Scientist: The target is Ribonuclease 3 from Leptospira.

Target sequence: MSHSIRIKLTPERITSLQELQSITDTSFKDISLLHLAFVHRSFANEDSDRYLSDNERLEFLGDSVLGILAAEYLYKSLPKGKEGILAKLKSKMVSAPAIAKLARFYRFPDFLLLGKGEKEKGEANLNLQADCFEAFLGALYLDQGLNSCRIFLTPHFQTMEKGVESAEETKDYKTILQEYCQKKWKKLPEYILLKEEGPDHDKDFSVSVSCENYFQSNGDGKNKRRAEQMAAKAALRILKLL

Starting binder: MSEEELKERLNDALFDIRYLFYAIKNYIERNKGKGLDSKRIRVYAQQARDIIEELEEIAKEAEQ

Computed backbone of the complex, before any changes:
Amino acid sequence: MSHSIRIKLTPERITSLQELQSITDTSFKDISLLHLAFVHRSFANEDSDRYLSDNERLEFLGDSVLGILAAEYLYKSLPKGKEGILAKLKSKMVSAPAIAKLARFYRFPDFLLLGKGEKEKGEANLNLQADCFEAFLGALYLDQGLNSCRIFLTPHFQTMEKGVESAEETKDYKTILQEYCQKKWKKLPEYILLKEEGPDHDKDFSVSVSCENYFQSNGDGKNKRRAEQMAAKAALRILKLL
Amino acid sequence: MSEEELKERLNDALFDIRYLFYAIKNYIERNKGKGLDSKRIRVYAQQARDIIEELEEIAKEAEQ
């Protein structure tokens, strides 16, 4: 038995949801399920009939769908990765900022139904966008199954993995700088701790790197090693090697 | 707008470029040996235009 018999989608809403399906490359068998993913509680609460559901249960389901697929992706793509690295990457992949960015990329805010009060309070509401993205995944899972969700999410996981893998955590700027200095000048770069500030549990480090009089640059980080890598990165930029 | 905010927007645009790259790459792989869907490709084109528009806006604001 369905409560949707009292709720009829307007022609305008149907057109909007067809556009959304084109943007997301999805084809829902039950378009009313897609509609529900974009109904915020504030909109449902303003309904005089009090029969409207909202997207919170879909969000709950979608959170699990996102989590399992992120874990599955990382398990397969990083078979030598230790659990600590996998957990860190997964946390970034499923974070509200990350999935809200995807929601904006797919223009989800254009399709999200909000009550009058909520519209007036929030413009760029990151949490609403992230919740909507998870609700969409929940709806997609129910309508098309887990494999469709995996296909939809794979570009996101690839983007997030390669961004981190090719960024500060995977590059060894110190080694690159060392090899260059040895090749060009037969000298080794020297790192000097400039400053260590802040509370013992959250210190900031500043480091200088130089090689004779050829260059000097600084870098900052939450530990000495990171600050040294940043100083080396800055040196490589001065030397026009980045 | 601050220099740091402009740099954040530029990083966001880079993320969108990388995302679109993988979306198209995966589309090509899933449809190997099949005909191309012109409607799908037009969606990619619009997403690319949106990214270009953001980059142009960042450039304009960086001049101020």

Colleague: Every structure here, and every gain, loss or tie, is computed rather than measured.

Scientist: How does the binder's Tyr22→Phe variant stack up against the starting design?

Colleague: Roughly level in predicted binding. Tyr22, on the binder's first helix, lies against the target's Pro155, Gln158, Thr159 and Lys162. Phenylalanine keeps those contacts, so the hydroxyl seems dispensable. The starting sequence remains our working design.

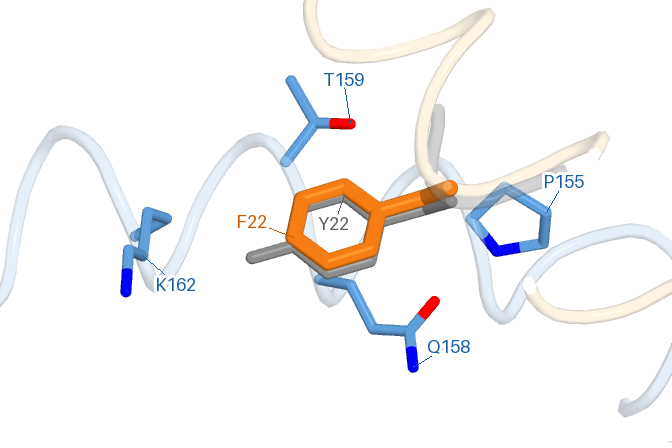
Tyr22→Phe beside the target's Pro155, Gln158, Thr159 and Lys162, with the old side chain gray, the new one orange and target residues blue. In every panel, a dashed line is a polar contact in that particular model; only those that persist from model to model count as bonds in the text.

Scientist: Does Tyr22→Leu improve the fit to the target?

Colleague: No, predicted binding worsens sharply. Leucine still meets the target's Pro155, Gln158 and Thr159 but misses Lys162, and the binder's Ala23 loses touch with Pro155. A flat ring probably covers this stretch of helix better than a smaller, branched side chain. Tyrosine stays.

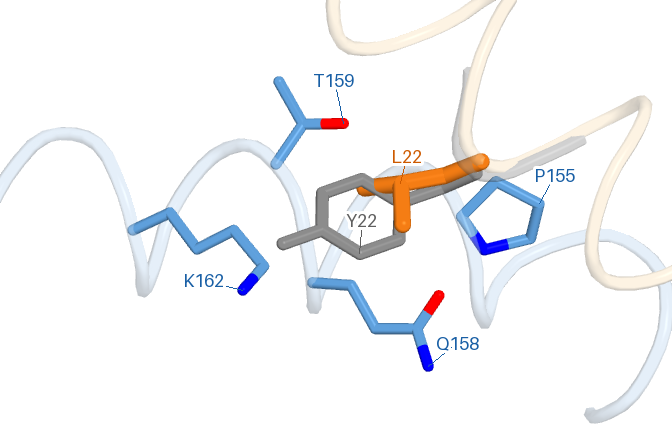
Tyr22→Leu with the target's Pro155, Gln158, Thr159 and Lys162.

Scientist: Should I expect Phe15→Gln to leave binding intact, or change it?

Colleague: Expect it to stay about intact. Phe15 spans the target's Lys101, Thr159 and Met160, whereas glutamine keeps only Lys101. The salt bridge to that lysine also passes from the binder's Asp12 to its Asp16. A ring is apparently optional here, but with nothing gained, Phe15 stays.

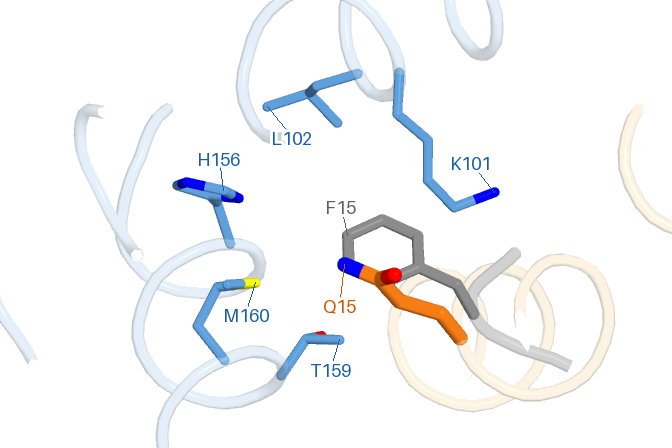
Phe15→Gln near the target's Lys101, Thr159 and Met160.

Scientist: Tell me plainly whether Asp12→Tyr, Ala23→Gly and Arg40→Trp together help or harm.

Colleague: They harm predicted binding badly, and the model cannot place the binder with confidence. Previously, Asp12 paired with the target's Lys101 and Ala23 touched Pro155. Arg40, on the binder's second helix, formed a salt bridge with the target's Asp25 and hydrogen bonds to the backbone of Ser22 and Ile23. Losing the charges could matter, as could glycine loosening the helix, but the effects cannot be separated. None is kept.

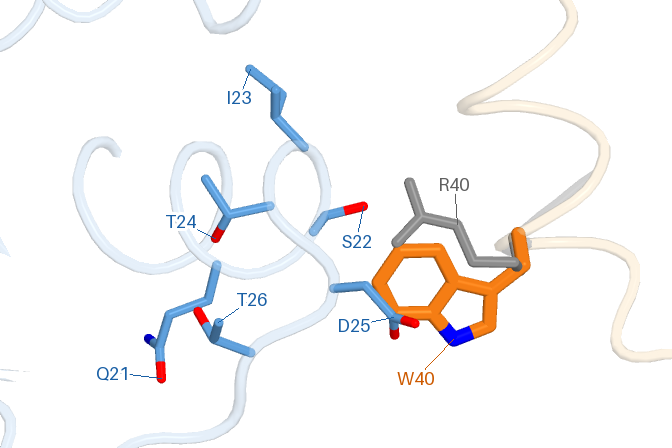
Arg40→Trp near the target's Ser22, Ile23 and Asp25, with the variant laid onto the earlier design's pose.

Scientist: What is the expected affinity change for Phe15→Asn?

Colleague: A large predicted decrease. Asparagine retains the target's Thr159 but reaches neither Lys101 nor Met160. Since glutamine is tolerated, polarity alone is an unlikely cause. Asparagine may be too short to reach Lys101, and it is also a poorer helix former. We keep Phe15.

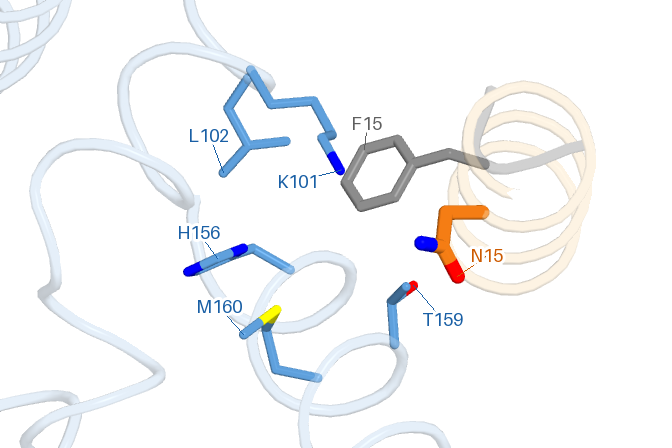
Phe15→Asn near the target's Lys101, Thr159 and Met160.

Scientist: How does Tyr19→Met compare with the working design?

Colleague: It comes out ahead in the prediction. Tyr19 sits among the target's Leu102, Phe105, Tyr106, Pro155 and His156, hydrogen bonding to Tyr106. Methionine gives up that bond but keeps those neighbors and adds Thr159. Its flexible chain may settle more easily into this largely hydrophobic pocket, although some contacts elsewhere fade, including that of the binder's Phe15 with the target's Met160. Met19 joins the working design.

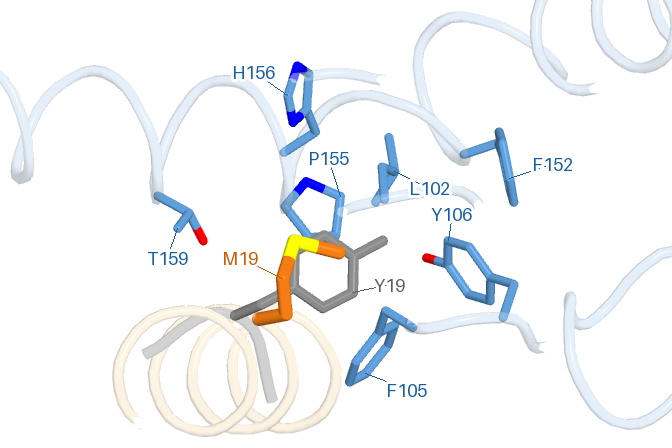
Tyr19→Met among the target's Leu102, Phe105, Tyr106, Pro155, His156 and Thr159.

Scientist: Does Ala23→Leu make the interface more complementary?

Colleague: Yes, modelled binding improves. In the working design, Ala23 only grazes the target's Pro155. Leucine rests against both Pro155 and Phe105, plausibly filling a greasy gap that a methyl group leaves open. The binder's Arg30 slips off the target's Ile151, but Leu23 is carried forward.

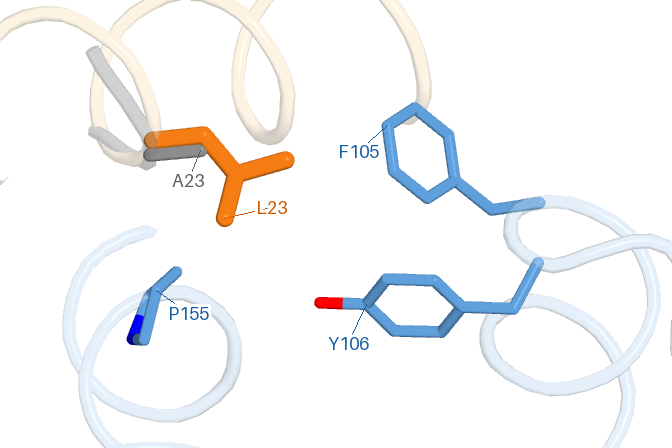
Ala23→Leu with the target's Phe105, Tyr106 and Pro155.

Scientist: With Met19 and Leu23 in place, should I expect Tyr22→Phe to change binding?

Colleague: No, it is again predicted to leave binding about the same. The ring holds the target's Pro155, Gln158 and Thr159 but loses Lys162. That suggests missing Lys162 cannot by itself explain leucine's poor showing at this position. Tyr22 stays for now.

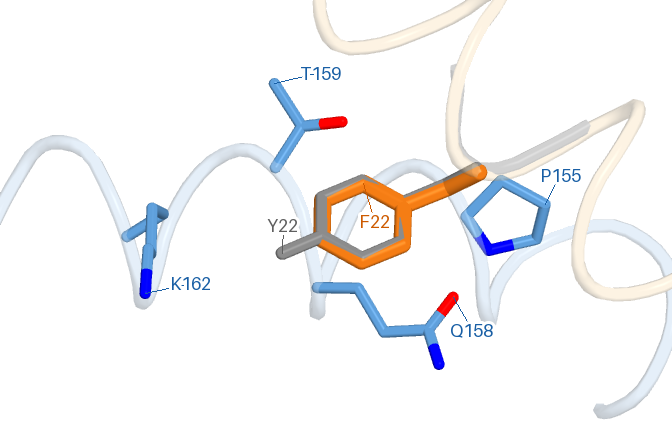
Tyr22→Phe against the target's Pro155, Gln158, Thr159 and Lys162.

Scientist: Do Asp16→Leu, Tyr22→Trp and Arg30→Tyr help or harm as a set?

Colleague: They harm, by the prediction. Leu16 keeps the aspartate's contact with the target's Phe105 and adds Lys101. Trp22 covers the tyrosine's site except for Lys162. Tyr30 forfeits the arginine's salt bridge to the target's Asp25 and finds no lasting partner. That lost charge pair is a possible cause, as is tryptophan's bulk, but neither is tested alone. The set is dropped.

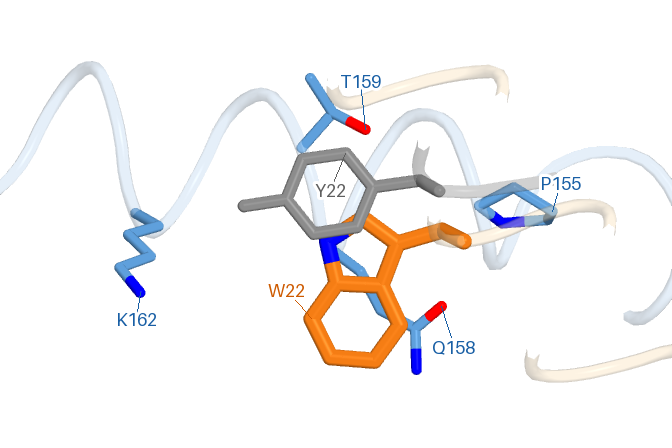
Tyr22→Trp with the target's Pro155, Gln158, Thr159 and Lys162.

Scientist: What affinity change is expected from Leu23→Val?

Colleague: None to speak of in the model. Valine keeps the target's Pro155 but falls short of Phe105. The binder's Leu20 now touches Phe105 instead, and its Arg30 returns to the target's Ile151, which may compensate. Either hydrophobic side chain seems to serve, and Leu23 stays.

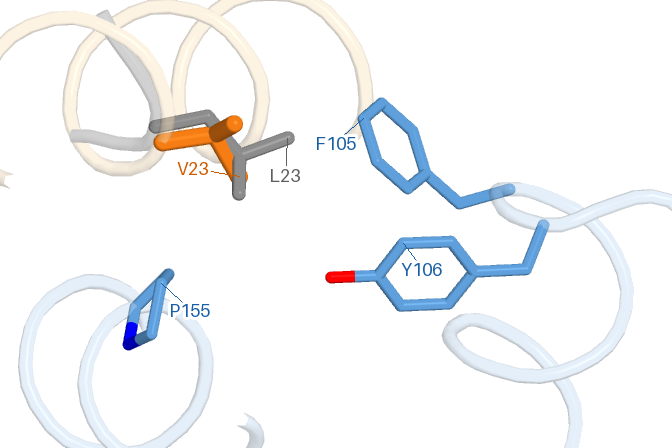
Leu23→Val with the target's Phe105, Tyr106 and Pro155.

Scientist: Where does a variant with Arg18→Trp, Met19→His and Tyr22→Phe stand against the working design?

Colleague: Ahead of it on predicted binding. Arg18 touched only the target's Thr159, while tryptophan stretches along that helix to Lys162, Gly163 and Ser166 as well. His19 occupies methionine's pocket, restores a hydrogen bond to the target's Tyr106 and makes a backbone hydrogen bond with Thr159. Phe22 keeps the tyrosine's contacts, and the binder's Phe15 picks up the target's Met160 and Gly163.

Since Tyr22→Phe is neutral alone, the gain probably comes from broader coverage at 18, polar pairing at 19, or both. All three enter the working design.

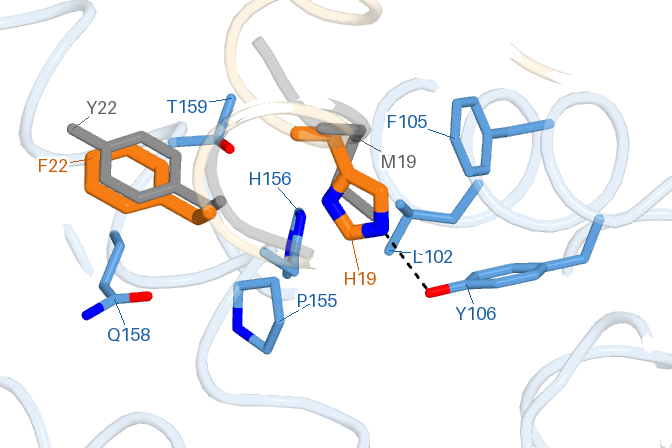
Met19→His and Tyr22→Phe with the target's Leu102, Phe105, Tyr106, Pro155, His156, Gln158 and Thr159.

Scientist: Do Phe15→Trp, Phe22→Leu and Arg30→Asn improve complementarity?

Colleague: No, computed binding is far worse. Trp15 keeps the target's Thr159 and Met160 but loses Lys101 and Gly163. Leu22 lets go of Lys162, and Asn30 abandons Ile151 with no steady replacement. The hydrogen bonds from the binder's His19 to Thr159 and from its Asn26 to Gln158 also vanish. Leucine at 22 is a suspect, given its earlier result alone, though the others may contribute. We keep none of them.

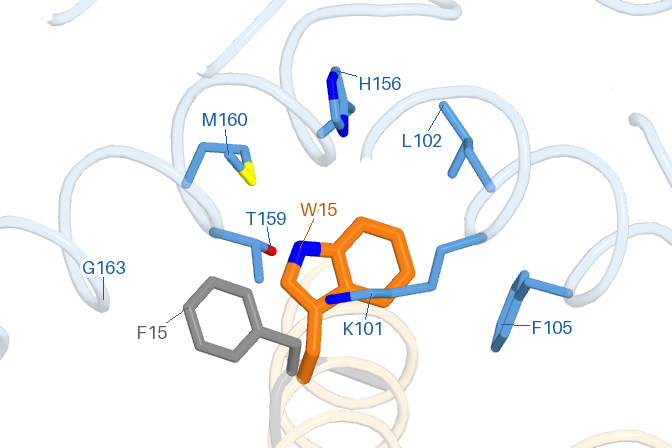
Phe15→Trp near the target's Lys101, Thr159, Met160 and Gly163.

Scientist: Would His19→Phe, Arg30→Lys and Arg40→Tyr leave binding intact, or change it?

Colleague: The prediction is a large change for the worse. Phe19 fills the same pocket but cannot hydrogen bond to the target's Tyr106. Lys30 trades Ile151 for a salt bridge to the target's Asp25. Tyr40 hydrogen bonds to Asp25, but loses the arginine's salt bridge and its bond to the Ser22 backbone. Methionine does well at 19 without bonding to Tyr106, so I suspect the loss of Arg40, though nothing isolates it. The working design stands.

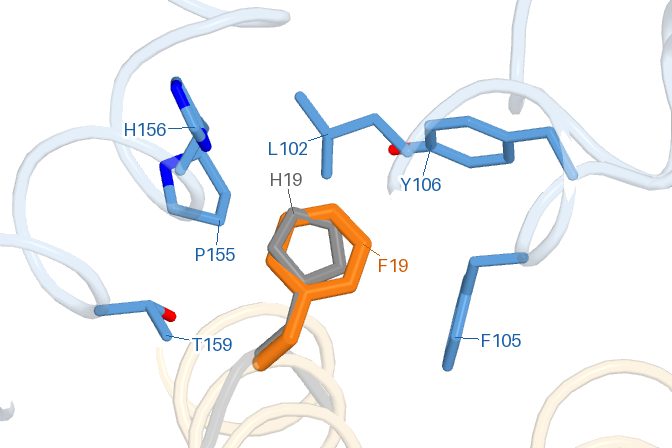
His19→Phe among the target's Leu102, Phe105, Tyr106, Pro155, His156 and Thr159.

Scientist: Plainly, do Ser2→Thr, Glu3→Arg and Phe22→Tyr help or harm?

Colleague: Neither, really, as modelled. Positions 2 and 3, at the binder's N-terminal end, have no persistent contact with the target before or after. Tyr22 loses the target's Lys162 but holds Pro155, Gln158 and Thr159, consistent with the two rings being interchangeable. These mutations are not adopted.

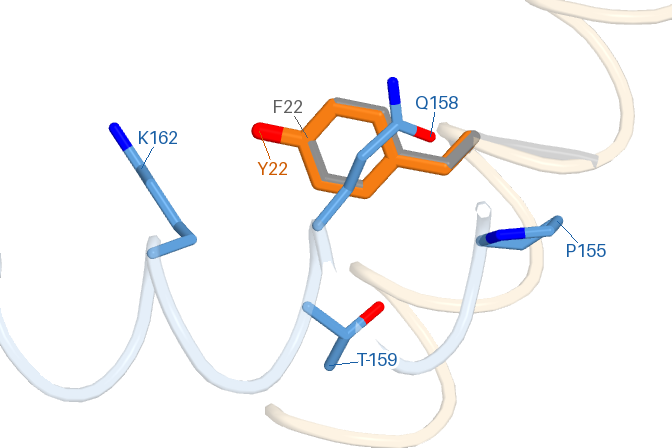
Phe22→Tyr with the target's Pro155, Gln158, Thr159 and Lys162.

Scientist: What is the expected affinity change with Asp12→Glu, Leu20→Val and Gln47→Glu?

Colleague: A steep predicted decrease, which the contacts do not explain. Glu12 stays against the target's Lys101 and adds a salt bridge to Arg104. Val20 meets Phe105, which leucine only brushed, and Glu47 touches Phe105 as glutamine did. A charge beside that hydrophobic ring may be costly, or valine may weaken the helix, but both are guesses. The variant is set aside.

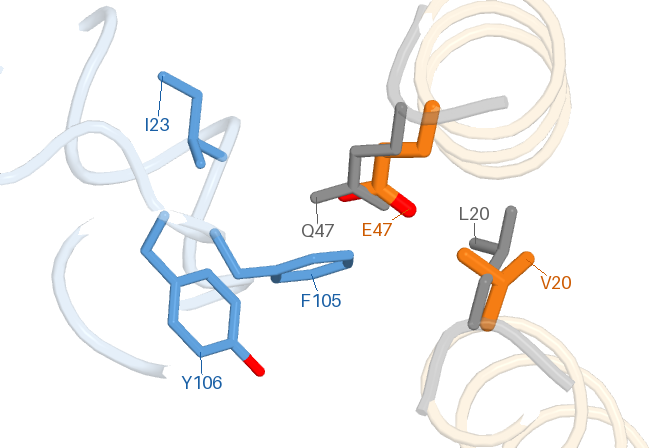
Gln47→Glu and Leu20→Val near the target's Ile23, Phe105 and Tyr106.

Scientist: Which design is best overall?

Colleague: The one carrying Arg18→Trp, Tyr19→His, Tyr22→Phe and Ala23→Leu. It is predicted to bind far better than the start, with a confidently modelled interface.

Final binder: MSEEELKERLNDALFDIWHLFFLIKNYIERNKGKGLDSKRIRVYAQQARDIIEELEEIAKEAEQ

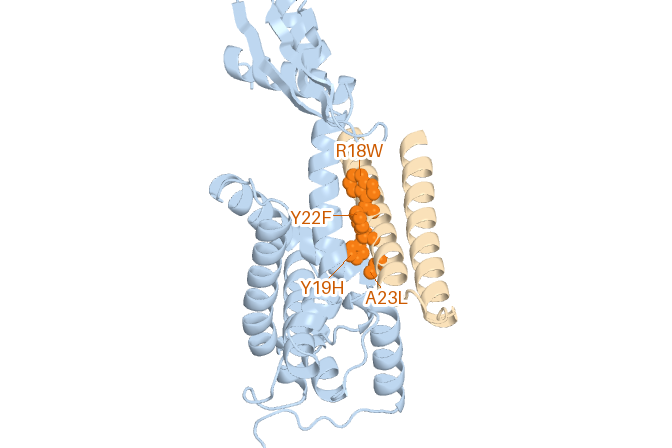
The whole final complex, with the target pale blue, the binder pale orange and side chains that differ from the start as orange spheres.

Scientist: So what does this target want from a binder?

Colleague: The predictions favor a helix laid across the target's Lys101 to Tyr106 and Pro155 to Ser166. At binder position 19, methionine suits the central pocket, and histidine works in company with Trp18, whose broad ring extends along the target's helix. Position 22 wants phenylalanine or tyrosine, and 23 wants leucine or valine over the target's Pro155. Position 15 seems to need enough reach to meet the target's Lys101, which phenylalanine and glutamine both have.

Around that core, the predictions favor keeping the binder's Asp12 and Asp16 near the target's Lys101, Asn26 bonded to Gln158, Gln47 beside Phe105, and Arg30 and Arg40 near Ile151 and Asp25, although none of these is tested alone. The clearest things to avoid are leucine at 22 and asparagine at 15. Be wary of replacing either arginine too, since every combination that does so is predicted to bind worse.